# Mutational analysis of an antibody Fv designed against ribosomal protein L24

The target was ribosomal protein L24 from Agaricomycotina (residues unprefixed): MSSPLSKELRSKHTTRSLPIRKDDEVLIVRGKYKGREGKVTQVYRKKWVIHVERVHVEKSNAATVPVGIHPSNVVITNLKLDSDRRAILERKGSKESAKTEKKESGDVEMVE

The starting Fv (heavy chain H:, light chain L:, each numbered sequentially) was: VH: EVQLLESGGGLVQPGGSLRLSCAASGFLSSFKSMNWVRQAPGKGLEWVSSIYSDDGSTYYADSVKGRFTISRDNSKNTLYLQMNSLRAEDTAVYYCAGDGPRPSRKVWGQGTTVTVSS VL: DIQMTQSPSSLSASVGDRVTITCRSSQRIEIWLNWYQQKPGKAPKLLIFVTEFLASGVPSRFRGSGSETDFTLTISGLQPEDSATYYCQQSHDLLYTFGGGTKVEIK

Co-folded model of the target and the binder:
């Protein structure tokens, strides 16, 4: 259950998509709720949907219910990083770097 | 809301050096990336350099590569631009800009003026 | 570098007019384009992000559209406060570039 990365994240991690997780930041780019930004609050693998922070519908009884958003309709704009996630990114980045090994070989200068 | 304030601009001769600072009112690490953008008098915007919070990677426009160095000090919440071998065409207002984790969130300083003239 | 070509470089229009500004990239940039508004003596202000989405506080008379290489900023019902210079900016590449700007003046 994966979502595409923003272009900046693709460039930095040399991968196009990643399995979406709770606490990732997303932008909804398609559908009724396009333009909304928020943190992923829930991932439902069985239903193939996610819930996004503050993306709800109000029922007639004034209760609010989270809206199910398909992962293909969002772009990940910020990643929740932990040790497991970093390992996944390193492994996927190694495969993509092998295909485009000249990506940083040019005029890159690292100064801090 | 985090605010950015540039300083260190001034008059300098060609071939000289100058260091710009950008102080943040909040944590510098809360930005995904920090940028320098300049604007020559009467001209458009030109991106100069970026530094990323997650890995410290840096990027430069061809026009400044090898002469300018972007850096940061997270303990002081300050971004720097070291400018060496200055040329007349480097004369501009220099803006500090921060990109938040969300594409809708961008913060700009008010700029500091650099004049390179003999 | 990805070059951004903005057109027109300047325009003059009346309050209430529809104004159209175009931005063309030298390479395909998918949807990764922002629009900025800048008034004299001030820092640029984000107007539209990711081609079409309005930044906070931006009036609905502003509309962004396009994809790949051709992008448009439209102002429907021009207001006096819209007198400014407008810049497109691509964020597809880590080496960002701006368009040359479009100065909008009120008659």
């Amino acid at each position: 259950m994966s979502s595409p990365l923003s272009k900046e994240l693709r460039s930095k991690h040399t991968t196009r998509s990643l399995p979406i997780r709770k606490d990732d930041e997303v932008l909804i780019v398609r559908g009724k709720y396009k333009g909304r930004e928020g943190k992923v609050t829930q991932v439902y693998r069985k239903k193939w949907v996610i819930h996004v922070e503050r993306v709800h519908v109000e029922k007639s009884n004034a209760a609010t219910v989270p809206v199910g958003i398909h992962p293909s309709n969002v772009v990940i704009t910020n990643l929740k990083l932990d040790s497991d996630r970093r390992a996944i990114l390193e492994r996927k980045g190694s495969k993509e770097s092998a295909k485009t090994e000249k990506k940083e070989s040019g005029d890159v200068e690292m100064v801090e | 809301e985090v605010q950015l304030l540039e300083s260190g601009g001034g008059l300098v001769q060609p071939g000289g050096s100058l260091r710009l600072s950008c102080a943040a009112s909040g944590f510098l690490s809360s930005f995904k990336s920090m940028n320098w953008v300049r604007q020559a008098p009467g001209k458009g915007l030109e991106w100069v350099s970026s530094i990323y919070s997650d890995d410290g990677s840096t990027y430069y426009a061809d026009s400044v590569k090898g002469r300018f160095t972007i850096s940061r000090d997270n303990s002081k919440n300050t971004l720097y631009l070291q400018m060496n071998s200055l040329r007349a065409e480097d004369t501009a207002v220099y803006y500090c800009a921060g990109d938040g984790p969300r594409p809708s969130r961008k913060v700009w300083g008010q700029g500091t003026t650099v004049t390179v003239s003999s | 570098d990805i070059q951004m070509t903005q057109s027109p470089s300047s325009l003059s229009a009346s309050v209430g007019d529809r104004v159209t500004i175009t931005c063309r990239s030298s390479q395909r940039i998918e949807i990764w384009l922002n629009w900025y508004q800048q008034k004299p003596g001030k820092a640029p202000k984000l107007l539209i992000f990711v081609t079409e989405f309005l930044a906070s506080g931006v009036p609905s008379r502003f509309r962004g559209s396009g994809s790949e290489t051709d992008f448009t900023l439209t102002i429907s019902g021009l207001q006096p406060e819209d007198s400014a210079t407008y810049y497109c900016q691509q964020s597809h590449d880590l080496l960002y570039t701006f368009g040359g700007g479009t100065k909008v003046e009120i008659k």

All structures and effects on binding were computed rather than measured, and are at best reasonable estimates.

1. The first variant combined H:D55G in CDR-H2 with H:R102Y in CDR-H3. H:D55 had formed a salt bridge with K12, while H:R102 had paired with E25 and E53 and rested against E37. Predicted affinity hardly changed, and the starting design remained the template. The glycine lost contact, but the tyrosine lay across E25, E37 and G38 and hydrogen-bonded to E25 and the K39 backbone, possibly offsetting the lost charge pairs.

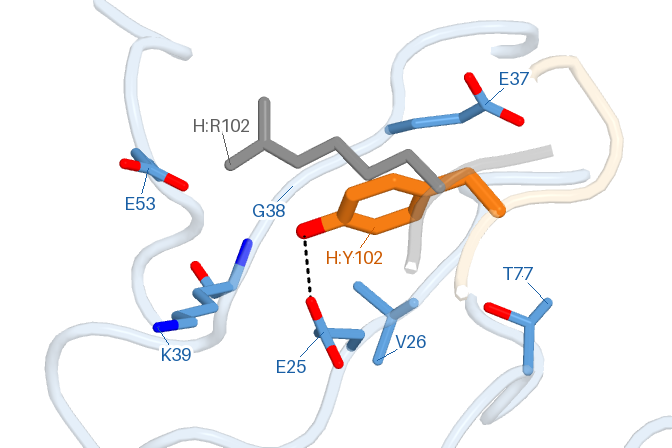
H:R102Y near E25, E37, G38, K39 and E53, with the old side chain gray, the new one orange and target residues blue. The close-ups each come from a single predicted structure, whose polar contacts are dashed; the description keeps to bonds found in a majority of the models.

2. H:Y59E changed a CDR-H2 residue that grazed K12, and L:F49M a framework residue lying against L27 and E37. The pair was computed to be highly unfavorable and was discarded. The complex could not be modelled with confidence, so no contacts could explain the result.

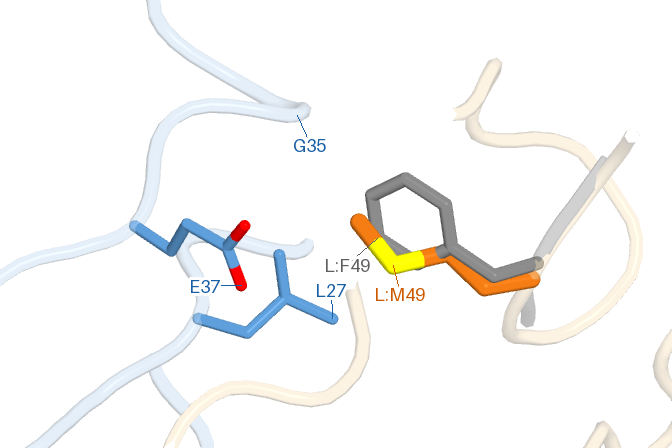
L:F49M beside L27, G35 and E37.

3. L:F53L altered the CDR-L2 ring covering L27, K34 and G35, while L:Y96N replaced a CDR-L3 hydrogen-bond partner of E8. Predicted affinity fell sharply, and the template was retained. The binder shifted, with the leucine missing K34 and the asparagine making no lasting contact. Both smaller side chains probably lacked the necessary reach.

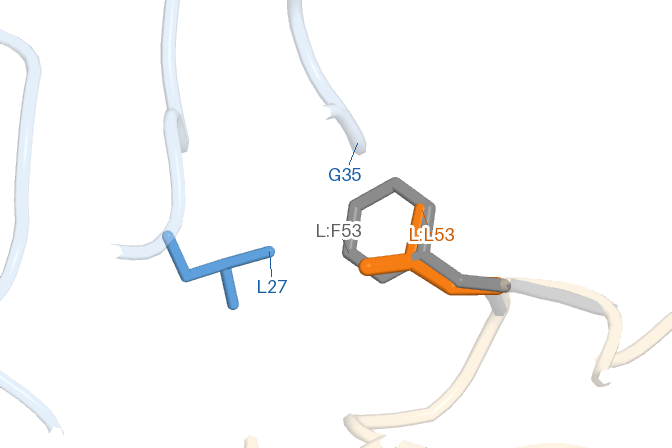
L:F53L with L27 and G35, the old binder superimposed on the new pose.

4. H:D54E and H:T58F both lay in CDR-H2, where the aspartate had paired with K12 and the threonine had brushed E109. This variant was expected to be a stronger binder and became the template. The glutamate left K12 to hydrogen-bond with H13 and contact L81, while the phenylalanine skimmed G106 and V108. The longer acid may have reached a better site, although the mutations were not tested separately.

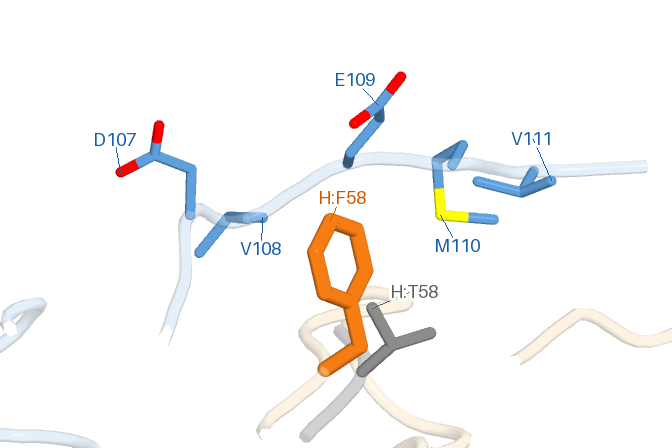
H:T58F alongside target residues D107 to V111.

5. H:P101G removed a CDR-H3 proline resting on N78, and L:L94V shortened a CDR-L3 side chain touching S11 and K12. The result was a predicted loss, and neither mutation was kept. The glycine made a backbone hydrogen bond to T77 but left N78, and the valine reached only K12. Reduced packing and a more flexible loop may have outweighed the new polar contacts.

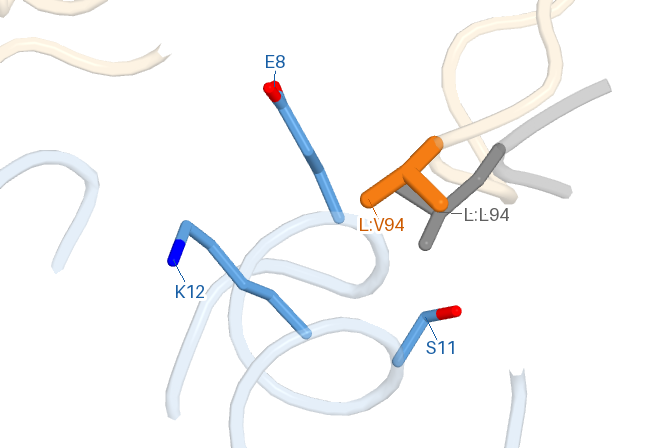
L:L94V near E8, S11 and K12.

6. H:P101F and H:P103L replaced the CDR-H3 prolines that contacted N78 and T77, respectively. Predicted affinity rose, and both entered the template. Those contacts persisted and H:L103 added a backbone hydrogen bond to E37, although H:E54 lost its bond to H13. Unlike proline, leucine has a backbone NH to donate, which may have helped, as may fuller coverage of the target strand by the larger side chains.

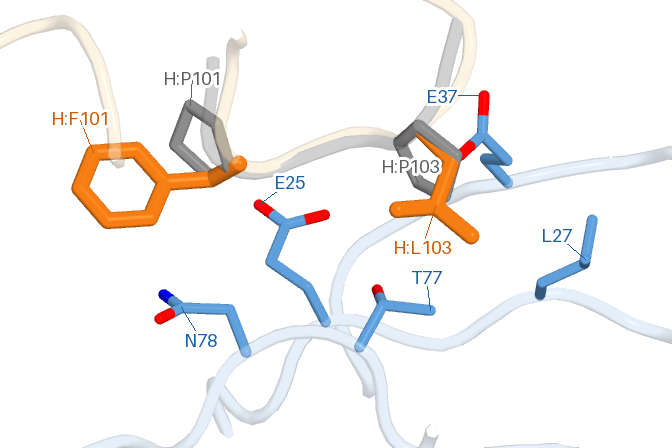
H:P103L and H:P101F with E25, L27, E37, T77 and N78.

7. L:I31M changed a CDR-L1 residue with no persistent target contact, and L:H92Y a CDR-L3 residue set against K7. The combination was predicted to strengthen binding and was carried forward. The methionine just reached V29 and V75, and the tyrosine stayed on K7. The contacts changed little, but slightly better hydrophobic coverage at either site was a plausible cause.

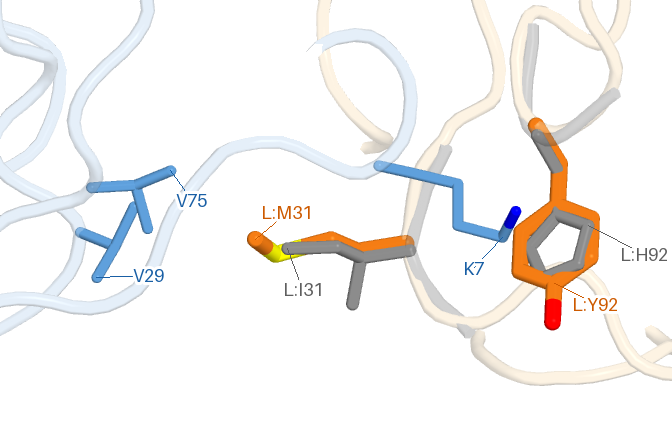
L:H92Y and L:I31M near K7, V29 and V75.

8. H:D55Y replaced the acid paired with K12, and L:Y92N the ring on K7. A large predicted loss followed, leaving the template unchanged. The tyrosine contacted L81 and R86, the asparagine remained on K7, and the binder moved, breaking the hydrogen bonds from H:S57 to K12 and L:Y96 to E8. Because variant 1 had tolerated losing this acid, the added bulk or the missing light-chain ring seemed likelier causes.

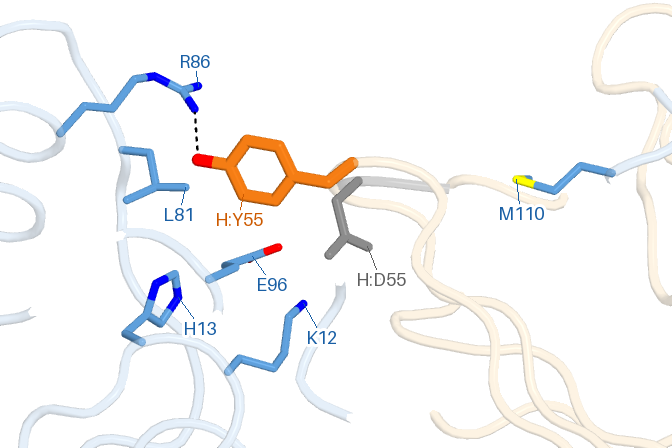
H:D55Y among K12, H13, L81 and R86.

9. H:K32H altered the CDR-H1 lysine that formed a salt bridge with E8, and L:F49Y added a hydroxyl to the ring on L27 and E37. The variant was expected to be a much weaker binder and was set aside. The histidine hydrogen-bonded to E8, while the tyrosine bonded to the G35 backbone and left L27. H:E54 also lost a salt bridge it had by then formed with R86. The new hydrogen bonds apparently could not replace charge pairing and hydrophobic contact.

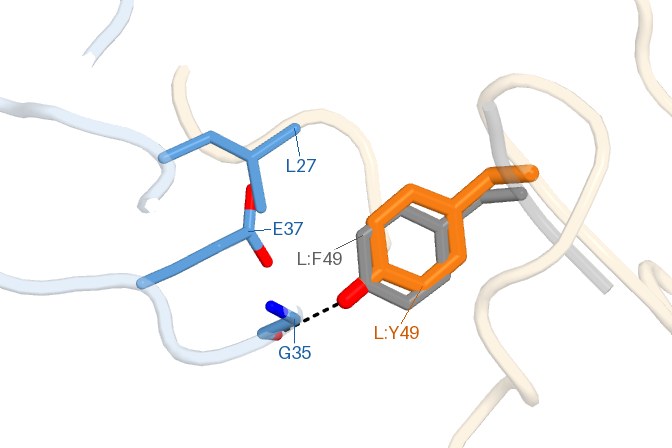
L:F49Y beside L27, G35 and E37.

10. H:Y52R replaced a CDR-H2 tyrosine that hydrogen-bonded to E8 and lay against both E8 and K12. It was paired with L:L94M, where the leucine touched E8, S11 and K12. Predicted affinity fell steeply, and both were rejected. In a shifted pose, the arginine paired with E8 but brought positive charge close to K12, and the methionine contacted only E8. Repulsion and lost packing probably both contributed.

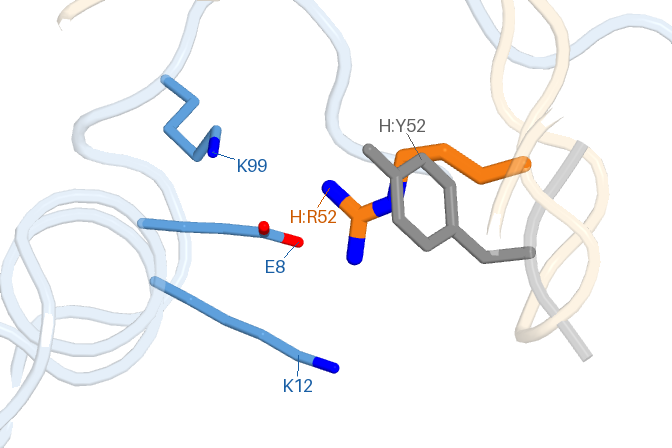
H:Y52R with E8, K12 and K99.

11. H:Y52E placed the opposite charge at that site between E8 and K12, while L:F49I replaced the ring on L27 and E37. This was computed to be unfavorable, and the template stood. The binder shifted, the glutamate paired with K12 but approached E8, and the isoleucine only grazed E37. Together with variant 10, this suggested that either charge at H:52 met a repelling neighbor.

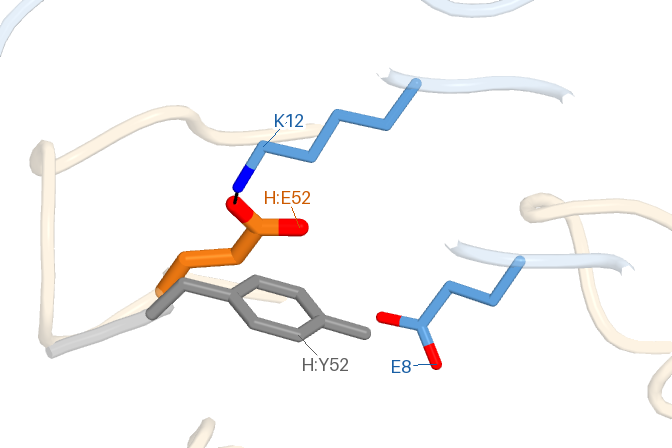
H:Y52E with E8 and K12.

12. H:L103T changed the leucine that rested on T77 and bonded to E37 through its backbone, and L:L94R the leucine spanning E8, S11 and K12. These mutations were predicted to weaken binding greatly and were dropped. The threonine added a hydrogen bond to E37 but left T77. The arginine paired with E8, while H:Y52 lost its hydrogen bond to that residue. Polar contacts again seemed poor substitutes for nonpolar packing.

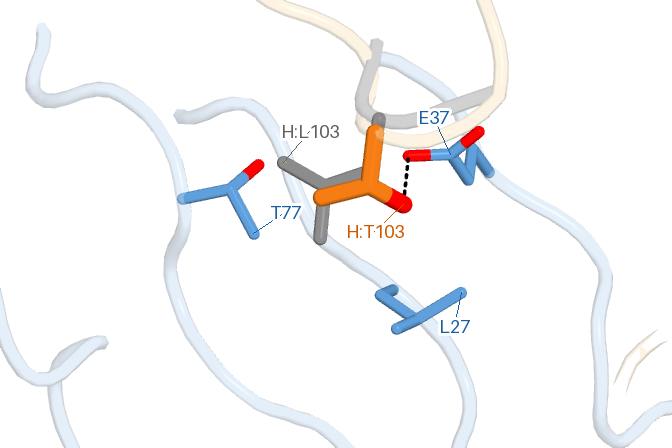
H:L103T near L27, E37 and T77.

13. H:K32A and L:E52L, the latter in CDR-L2, removed the charges paired with E8 and K34, respectively. Predicted affinity fell, so the template was kept. Neither new residue held a contact, and L:Y96 also lost its bond to E8. At least one of the salt bridges therefore probably mattered.

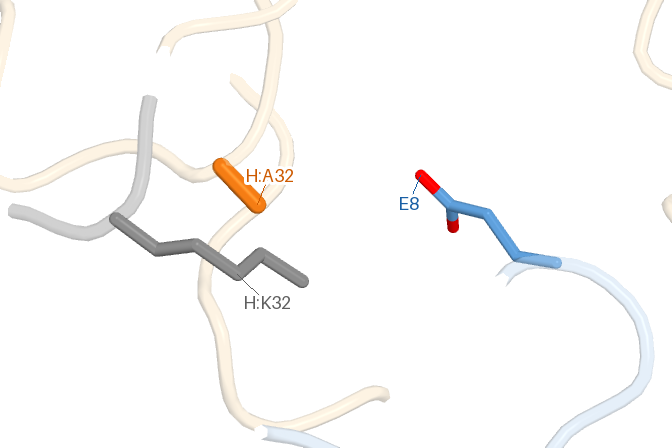
H:K32A and target residue E8.

14. H:Y59F removed the hydroxyl from a residue at the fringe of K12, and L:F53V reduced the side chain covering L27, K34 and G35. The pair gave a large predicted loss and was not adopted. The phenylalanine made no lasting contact, the valine retained only G35, and the binder moved, separating L:W32 from K7. As in variant 3, a broad ring at L:53 appeared to help hold the pose.

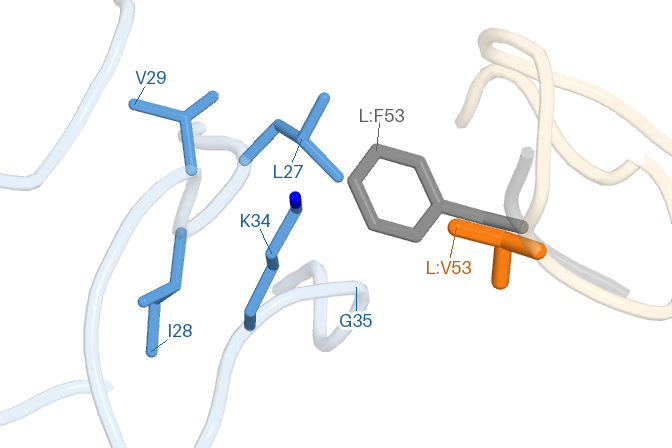
L:F53V with L27, V29, K34 and G35.

15. H:E54R reversed a charge that contacted L81 and paired with R86, and H:R102Y revisited an arginine that now only rested on E37. Predicted affinity was essentially level, and the template was unchanged. H:R54 kept L81 and hydrogen-bonded to N78 and the L79 backbone, while H:Y102 covered E25, E37 and G38. Both positions seemed able to find alternative partners, though opposing effects could have cancelled.

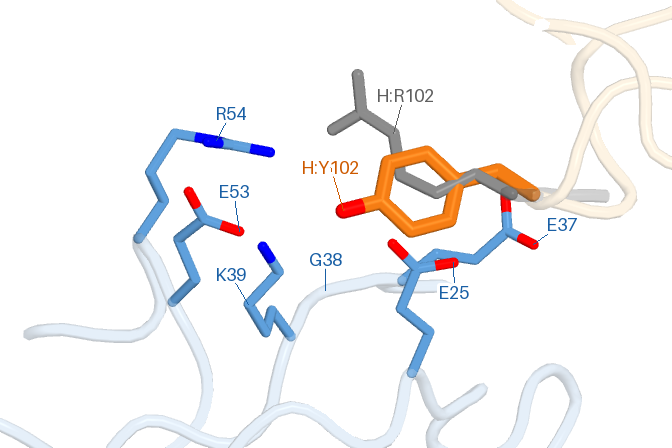
H:R102Y among target residues E25, E37, G38, K39 and E53.

16. H:Y52W enlarged the ring between E8 and K12, and H:Y59E again replaced the tyrosine skimming K12. The variant was computed to be roughly neutral and did not displace the template. The tryptophan preserved the hydrogen bond to E8 and the contact with K12, probably because it was also an uncharged aromatic donor. The glutamate made no stable contact. Its tolerance here pointed to L:F49M as the cause in variant 2, although the backgrounds differed.

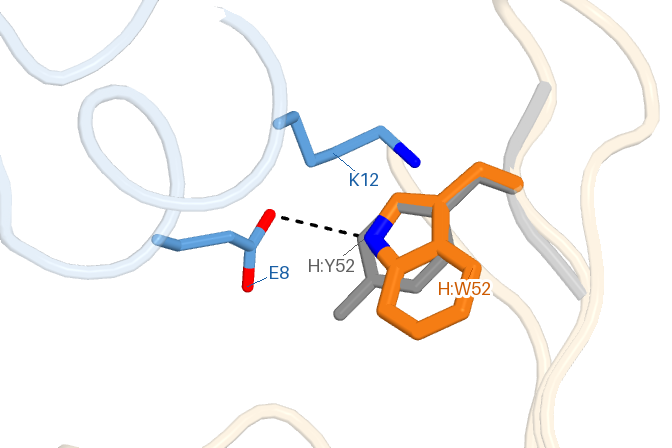
H:Y52W with E8 and K12, the old binder superimposed on the new pose.

Variant 7 was the best design overall, carrying H:D54E, H:T58F, H:P101F, H:P103L, L:I31M and L:H92Y. Its interface was modelled with confidence, and it was predicted to bind far more strongly than the starting design.

Its sequence was: VH: EVQLLESGGGLVQPGGSLRLSCAASGFLSSFKSMNWVRQAPGKGLEWVSSIYSEDGSFYYADSVKGRFTISRDNSKNTLYLQMNSLRAEDTAVYYCAGDGFRLSRKVWGQGTTVTVSS VL: DIQMTQSPSSLSASVGDRVTITCRSSQRIEMWLNWYQQKPGKAPKLLIFVTEFLASGVPSRFRGSGSETDFTLTISGLQPEDSATYYCQQSYDLLYTFGGGTKVEIK

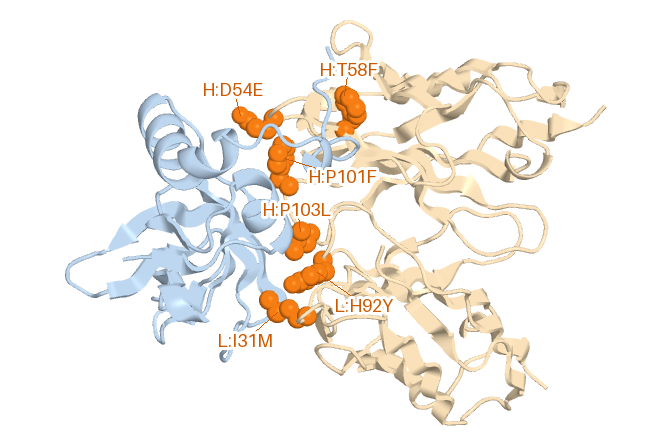
The final complex, with the target pale blue, the binder pale orange and side chains differing from the start as orange spheres.

Since every variant combined mutations, the preferences at single positions remained inferences. On the helix bearing K7, E8 and K12, the predictions favored an uncharged aromatic hydrogen-bond donor at H:52, lysine at H:32 and tyrosine at L:96 facing E8, leucine at L:94, and aromatic rings at L:32 and L:92 against K7. On the strands, they favored phenylalanines at L:49 and L:53 over L27, large nonpolar residues at H:101 and H:103 against N78 and T77, and hydrogen bonds from CDR-H3 to E37. The best design also paired acids at L:30, H:55, L:52 and H:54 with R10, K12, K34 and R86, respectively, although H:54, like H:102, accepted different chemistry. The predictions argued against either charge at H:52, a bulky ring at H:55, smaller side chains at L:53, and trading hydrophobic coverage for extra polar contacts.